Researcher: The target is a bacterial peptidyl-prolyl cis-trans isomerase: MSDVKLDTVETKASYGIGLQMGQQLAQSGLEGLNVAAIAKGIATSLTGDMPEIPVDDINNALRDLHTRAEEARQEQAKAAAAEGEAFLKDNALRPEVTVTESGLQYEVLVEGNGEIPTSDKQVRVHYHGQLTDGTVFDSSVTRGQPAEFPVTGVIAGWVEALQMMPVGSKWKLYIPQNLAYGERGAGAAIPPFAALVFEVELLDIL

The starting nanobody, numbered sequentially along its chain, is: QVQLVESGGGLVQAEGSLRLSCLVSGDFNENAAMGWYRQAPGKQREFVARIGILGAKDYADSVRGRFTISKDNSKKTLYLQMGSLQPEDTAVYYCRLEGYPDYWGQGTQVTVSS

Folding the sequences together gives this model.
């Protein structure tokens, strides 16, 4: 039974289906899955047979594994977030850094004297974004072109900062993950739970 | 798995307009940067427009002022509004979702006749 040759359309397709299912199961966070038991369930379902154990036992076991997976996920999330929190805790000791009630930290590099944007406006900025280890993930400065944003169409840390910045200002922002991309991150550029560092120069209100 | 399908290409006269769409299917990070690239016959693929992870829009100089990139996360769709089209805009247009690895669509042909 375990000596299946993968040399027909049917066996190759079946193996491909198995690979797709395995990838989904690996991403589920469920620990201790038994491949032989999964295969047994698949066979029972395909033949239309009755389950070998009570459905309540199955549901309770699934609920228990999902609870364990959620607890493990929360512990991993806590550990990842702690790295950014440690960076921000150290940064907040610097006298030039202001910490707002939300946890946003900033330091003024250049004082502007223009108007301060309101939430209904668009702004033109130069910005340079880095992870806490200095890795640059996005920069209008390196592209040589300013960027334009609606004030409310950006991450929460920017929404707060922009509404405190006079035109002409250049601020350095230190943004906790909950005011940035949080658990989801942003593609390959921003890992989950990353705290972010930005230099933002507010050039104009449009 | 993540798939990108472009549409909206076709034949249009010079100075005309087209709107390209890129539908993204599968479980993907909606915060990831997306963009449009094009490849004319006999040329290398070149950058057209990009929306970064903050939402910043960036354009190649050759299309700035004529093309507008946008996206609608509720429809999982990236758009490219192309105006004032010229024969030099003739190319296969590709949608890109930045990741590890990058995801690319199959392309949609745009042909601008004089």
């Amino acid at each position: 039974m375990s000596d299946v040759k993968l040399d027909t359309v049917e066996t190759k397709a079946s193996y491909g289906i198995g690979l797709q299912m395995g990838q989904q199961l690996a991403q589920s966070g469920l620990e201790g899955l038994n491949v032989a038991a999964i295969a047994k369930g698949i066979a029972t379902s395909l033949t239309g047979d009755m389950p070998e154990i009570p459905v309540d036992d199955i549901n309770n076991a699934l609920r228990d594994l999902h609870t364990r997976a959620e607890e493990a996920r929360q512990e991993q999330a806590k550990a990842a977030a702690a790295e950014g929190e440690a960076f921000l805790k150290d940064n907040a000791l610097r006298p030039e850094v202001t910490v707002t009630e939300s946890g946003l930290q900033y330091e003024v590099l250049v004082e502007g004297n223009g108007e301060i944007p309101t939430s209904d406006k668009q702004v033109r900025v130069h910005y340079h974004g880095q992870l806490t280890d200095g890795t640059v993930f996005d920069s209008s400065v390196t592209r040589g072109q300013p960027a334009e944003f609606p004030v409310t169409g950006v991450i929460a840390g920017w929404v707060e900062a922009l509404q405190m910045m006079p035109v002409g200002s250049k601020w350095k922002l230190y943004i906790p993950q909950n005011l940035a991309y949080g658990e989801r991150g942003a593609g390959a550029a921003i890992p989950p739970f990353a705290a972010l560092v930005f230099e933002v120069e507010l050039l104009d209100i449009l | 798995q993540v798939q990108l399908v472009e549409s909206g290409g076709g034949l249009v006269q010079a100075e005309g307009s087209l709107r390209l769409s890129c539908l993204v299917s599968g479980d993907f990070n909606e915060n990831a940067a997306m963009g449009w690239y094009r490849q004319a016959p006999g040329k290398q693929r070149e950058f057209v427009a990009r929306i970064g992870i903050l939402g910043a829009k960036d354009y190649a100089d050759s299309v700035r002022g004529r093309f507008t990139i946008s996206k609608d996360n509720s429809k999982k769709t990236l758009y490219l509004q192309m105006g004032s089209l010229q024969p030099e805009d003739t190319a296969v247009y590709y949608c890109r979702l930045e990741g590890y690895p990058d995801y690319w669509g199959q392309g949609t042909q745009v042909t601008v006749s004089s």

Modeller: Every structure and binding effect discussed here is a computed prediction, not a measurement.

Researcher: What does Tyr100→Phe do in the binder's CDR3?

Modeller: It is predicted to be very harmful. Tyr100 rests against target Ala188, whereas the variant has no reliable bound arrangement. Only a hydroxyl is removed, so that group may matter, though the packing contact alone doesn't explain why.

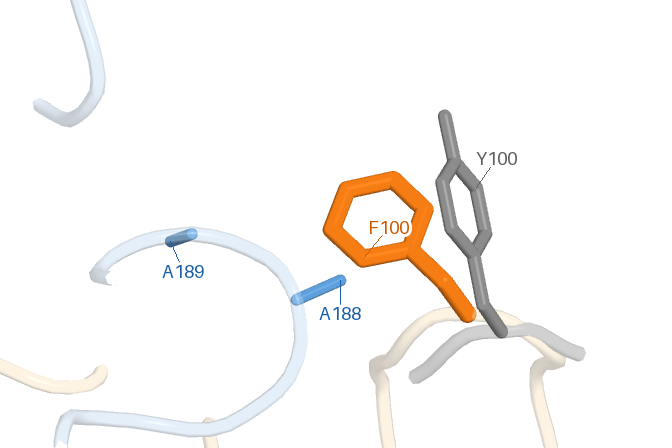
Tyr100→Phe laid onto the earlier pose near target Ala188 and Ala189, with the old side chain gray, the new one orange and target residues blue. Only one of the repeated predictions is pictured each time, with dashes for its possible hydrogen bonds; the discussion ignores those that don't recur across predictions.

Researcher: What about Asn31→Phe in CDR1 with Ala56→Tyr in CDR2?

Modeller: The pair is computed to be strongly unfavorable. Asn31 hydrogen-bonds to the backbone of target Gly185, and Ala56 touches target Phe149. The rings may crowd these sites, but the variant cannot be placed confidently, and neither swap can be blamed alone.

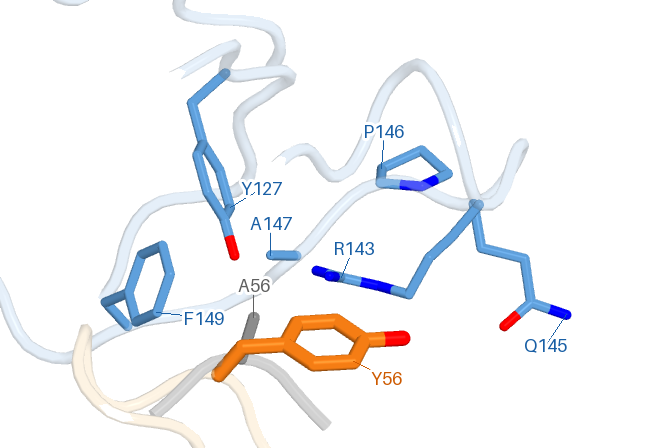
Ala56→Tyr near target Tyr127, Arg143 and Phe149.

Researcher: And Asn31→Ala by itself?

Modeller: That variant is predicted to bind far worse, and its pose is uncertain. Asn31 lies against target Tyr181 and Ala186 while bonding to Gly185. Alanine's methyl cannot make that bond, which suggests that the amide helps anchor CDR1.

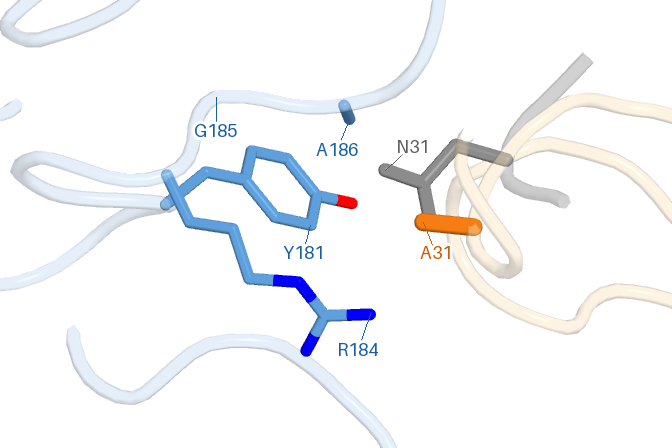
Asn31→Ala beside target Tyr181, Gly185 and Ala186.

Researcher: How do Gly52→Thr and Leu54→Met fare together in CDR2?

Modeller: They are predicted to boost binding, so this variant replaces the start as the reference for comparison. Gly52 has no stable contact, while threonine touches and hydrogen-bonds to target Asp138. Met54 keeps leucine's aromatic target partners, Tyr127, Phe149, Trp158 and Phe198, trades Ile155 for Val154, and adds packing and a backbone hydrogen bond with Asp138. Binder Ile53 loses target Phe137. The new polar anchoring plausibly outweighs that loss, though the swaps' contributions cannot be separated.

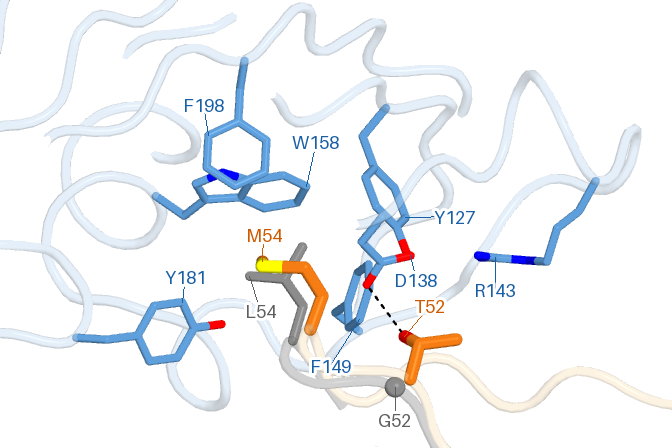
Gly52→Thr and Leu54→Met among target Tyr127, Asp138, Phe149 and Trp158.

Researcher: On that reference, what happens with Ala56→Ile and Tyr100→Glu?

Modeller: They are predicted to diminish binding sharply, leaving no trustworthy pose. In the reference, Ala56 meets target Phe149, and Tyr100 both touches target Ala188 and bonds to its backbone. Either branched bulk at 56 or a charge replacing the ring could be responsible.

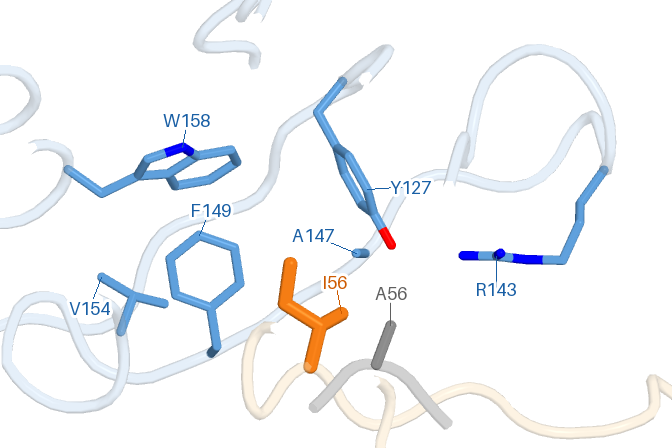
Ala56→Ile near target Tyr127, Ala147 and Phe149.

Researcher: What about Asn31→Ser with Asp58→Phe, the latter in CDR2?

Modeller: This combination is computed to be highly unfavorable. Ser31 still touches target Tyr181 and Ala186 but loses the Gly185 bond, perhaps for lack of reach. Phe58 keeps aspartate's contact with target Arg143 and adds Ser140 and Gln145, while binder Pro101 meets target Gln27. The extra packing apparently cannot make up for the lost bond, the lost charge, or both.

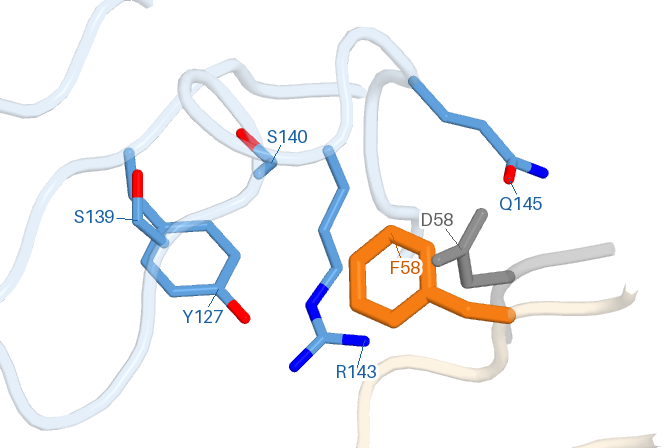
Asp58→Phe beside target Ser140, Arg143 and Gln145.

Researcher: How does Thr52→Arg compare?

Modeller: It is predicted to bind much worse. Arginine replaces threonine's hydrogen bond to target Asp138 with a salt bridge, but brings its positive charge close to target Arg143. Binder Met54 also loses its contacts with target Tyr127 and Asp138. Repulsion and a disturbed neighbor probably cost more than the bridge provides.

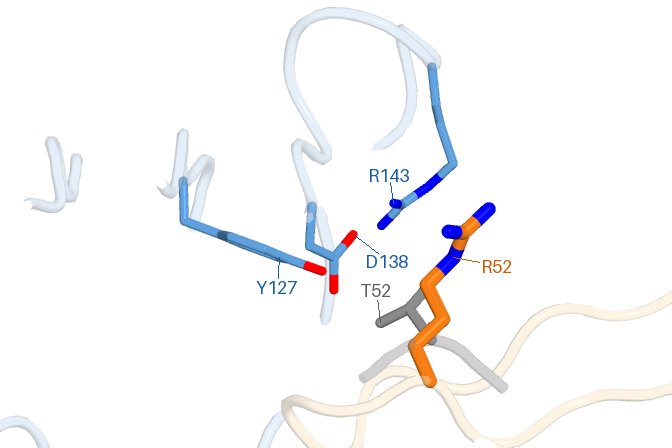
Thr52→Arg with target Tyr127, Asp138 and Arg143.

Researcher: And Gly99→Asp in CDR3?

Modeller: This swap is predicted to be helpful and joins the reference. Glycine only grazes target Ala188, whereas aspartate rests against Gly187, and binder Glu98 gains a backbone-to-backbone hydrogen bond with target Ala188. No salt bridge appears, so the benefit may come from how the loop sits.

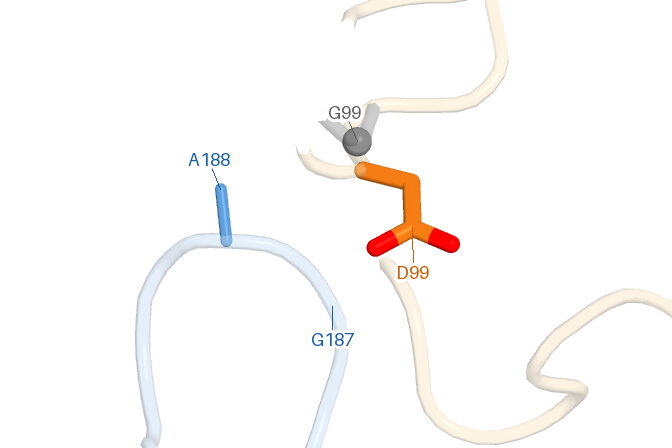
Gly99→Asp beside target Gly187 and Ala188.

Researcher: What does Ala56→Asp do?

Modeller: It is predicted to be harmless but no real gain, so the reference keeps alanine. Aspartate retains target Phe149, adds Tyr127 and Ala147, and forms a salt bridge with Arg143. The cost of stripping water from the carboxylate may cancel those additions.

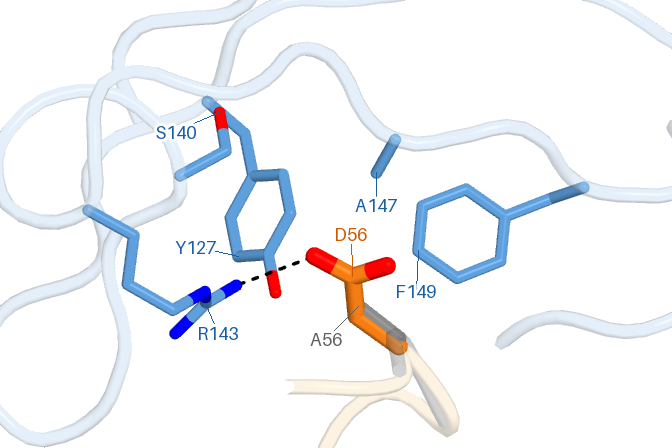
Ala56→Asp among target Tyr127, Arg143, Ala147 and Phe149.

Researcher: What about Asn31→Tyr with Thr52→Lys?

Modeller: Together they are predicted to be severely harmful, with no dependable placement on the target. They remove the side chains that bond to target Gly185 and Asp138. Tyrosine may be too large, and lysine may be repelled by target Arg143, but both explanations are inferences.

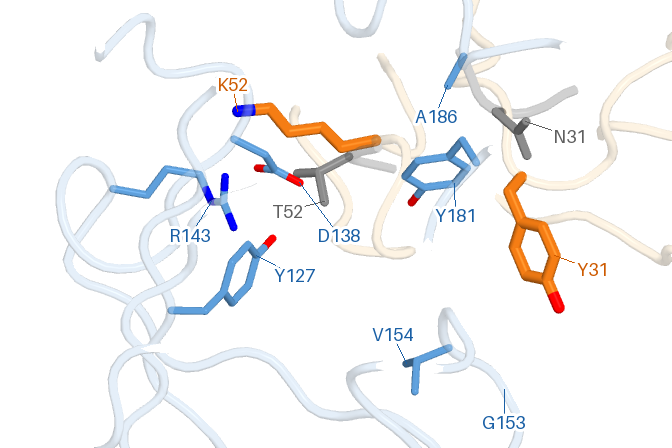
Asn31→Tyr and Thr52→Lys with target Asp138, Arg143, Tyr181 and Ala186.

Researcher: And Met54→Asn with Glu98→Tyr?

Modeller: The variant is predicted to bind far worse, and its bound geometry is unresolved. Met54 occupies the target's aromatic pocket, which a short polar amide probably suits poorly. Glu98 bonds to target Ala188 through its backbone, so tyrosine could in principle keep that bond, but might reshape the loop.

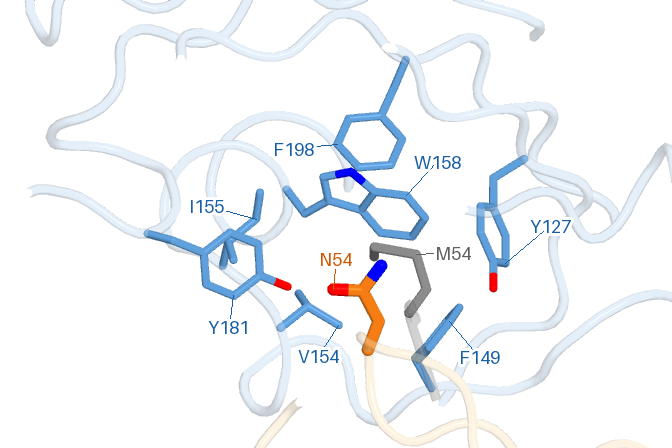
Met54→Asn among target Tyr127, Phe149, Trp158 and Phe198.

Researcher: How does Asp58→Tyr fare alone?

Modeller: It is computed to be unfavorable. Both side chains touch target Arg143, and the variant gains a hydrogen bond from binder Arg64 to target Gln145. The decline suggests that a small acid suits the arginine's surroundings better than a neutral ring.

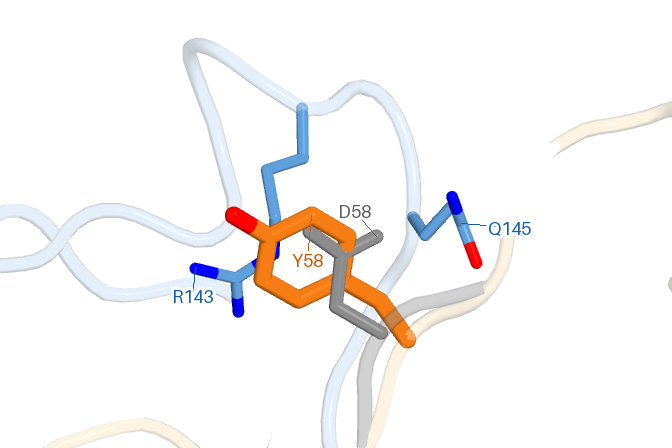
Asp58→Tyr near target Arg143 and Gln145, with the old binder laid onto the new pose.

Researcher: What about Gly55→Phe in CDR2 with Asp99→Asn?

Modeller: These swaps are predicted to diminish binding. Gly55 skims target Phe149, and the much larger ring still only brushes Phe149 and Gly153. Asn99 sits more loosely against target Gly187 than aspartate does, and binder Met54 loses its hold on target Asp138. Either swap could contribute.

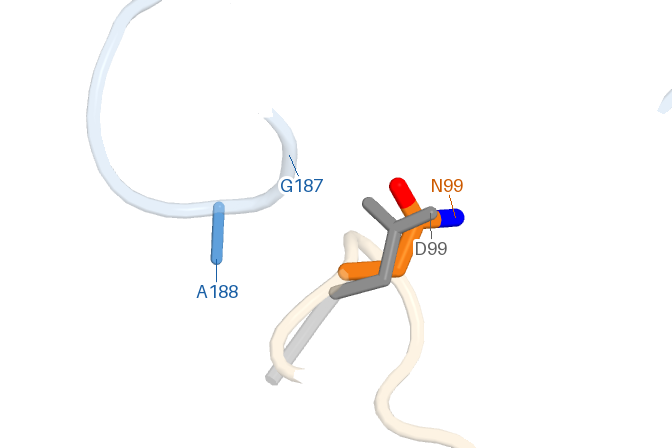
Asp99→Asn beside target Gly187 and Ala188.

Researcher: And Asn29→Lys in CDR1?

Modeller: Lysine is predicted to be harmful here. Asn29 bonds to the backbones of target Arg184 and Gly185 and lies against Arg184 and Ala186, while lysine keeps only the Arg184 bond. Binder Asn31, Ile53 and Met54 also lose contacts with target Gly185, Ala186 and Val154, respectively. The compact amide seems to help seat both CDR1 and CDR2.

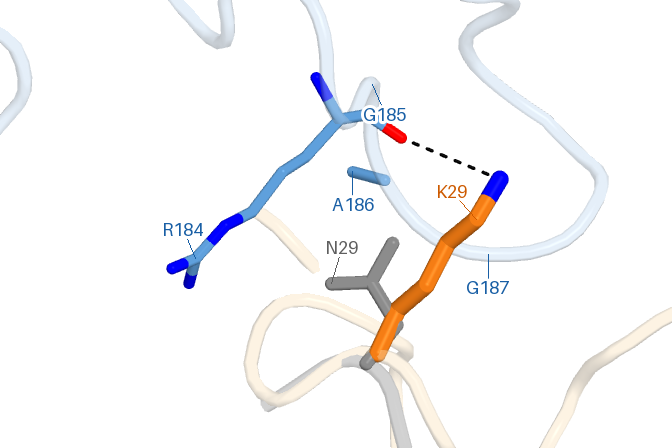
Asn29→Lys along target Arg184, Gly185, Ala186 and Gly187.

Researcher: What happens with Met54→Ile and Tyr100→Phe?

Modeller: The result is computed to be very unfavorable. Ile54 retains target Tyr127, Phe149 and Trp158 but loses Asp138, Val154 and Phe198, perhaps because it is shorter and branched. Phe100 still touches target Ala188. Since that swap alone is predicted to hurt the starting design badly, isoleucine cannot take all the blame.

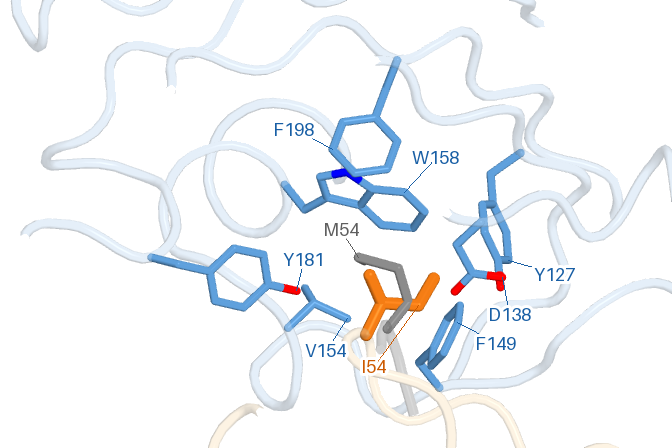
Met54→Ile among target Asp138, Phe149, Val154, Trp158 and Phe198.

Researcher: How about Ala56→Leu with Asp58→Glu?

Modeller: This variant is predicted to bind much worse. The original residues sit against target Phe149 and Arg143, yet their longer replacements make only glancing contact. Binder Thr52 also loses target Asp138, and binder Ile53 stops packing against target Tyr181. The added length may push CDR2 out of position.

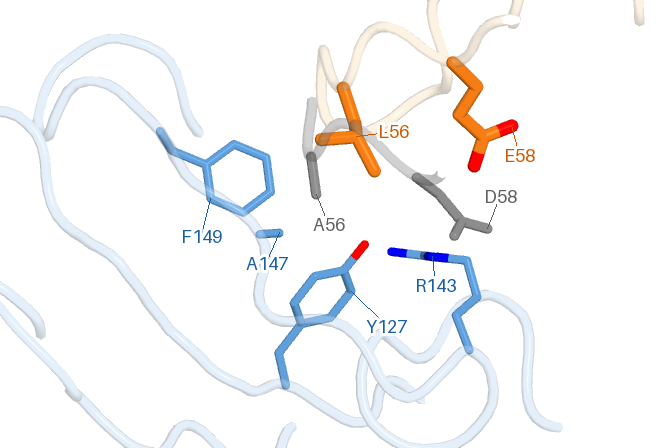
Ala56→Leu and Asp58→Glu near target Arg143, Ala147 and Phe149.

Researcher: And Thr52→Asn?

Modeller: It is predicted to diminish binding greatly. Asparagine keeps a hydrogen bond to target Asp138 but not threonine's packing, and binder Met54 loses target Asp138 and Val154. Threonine's compact, branched shape appears to matter beyond its ability to bond.

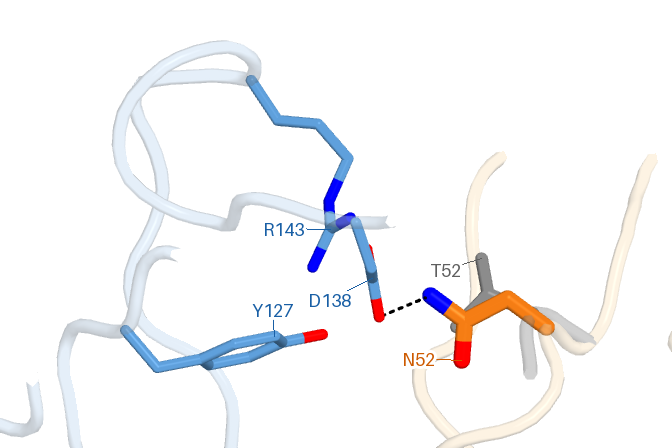
Thr52→Asn near target Tyr127, Asp138 and Arg143, with the old binder laid onto the new pose.

Researcher: Which design is best overall?

Modeller: The one carrying Gly52→Thr, Leu54→Met and Gly99→Asp. It is predicted to bind far better than the start, with moderate confidence in the modelled interface. Its sequence is: QVQLVESGGGLVQAEGSLRLSCLVSGDFNENAAMGWYRQAPGKQREFVARITIMGAKDYADSVRGRFTISKDNSKKTLYLQMGSLQPEDTAVYYCRLEDYPDYWGQGTQVTVSS

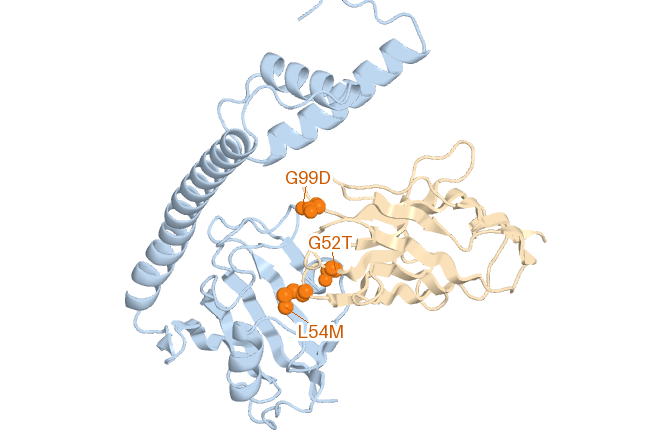
The final complex, with the target pale blue, the binder pale orange and side chains that differ from the start as orange spheres.

Researcher: What does this target want from a binder?

Modeller: The predictions favor hydrophobic packing supported by closely fitted hydrogen bonds. In CDR2, that means flexible Met54 in the aromatic pocket, Ile53 against target Tyr181, Ala186 and Ile190, and compact Thr52 bonding to target Asp138. Binder position 56 accepts alanine or aspartate, while 58 favors a short acid beside target Arg143.

Along the target loop from Arg184 to Ala188, they favor the binder's small amides, Asn29 and Asn31, for bonding to the backbone, together with the Glu98 backbone bond and packing from Asp99 and Tyr100.

They disfavor positive charge at binder position 52, replacing either CDR1 asparagine, and removing Tyr100's hydroxyl. Bulk at 56 and asparagine or isoleucine at 54 also look risky, though that evidence comes only from paired swaps. An added contact, even a salt bridge, is not expected to help if it unseats the existing ones.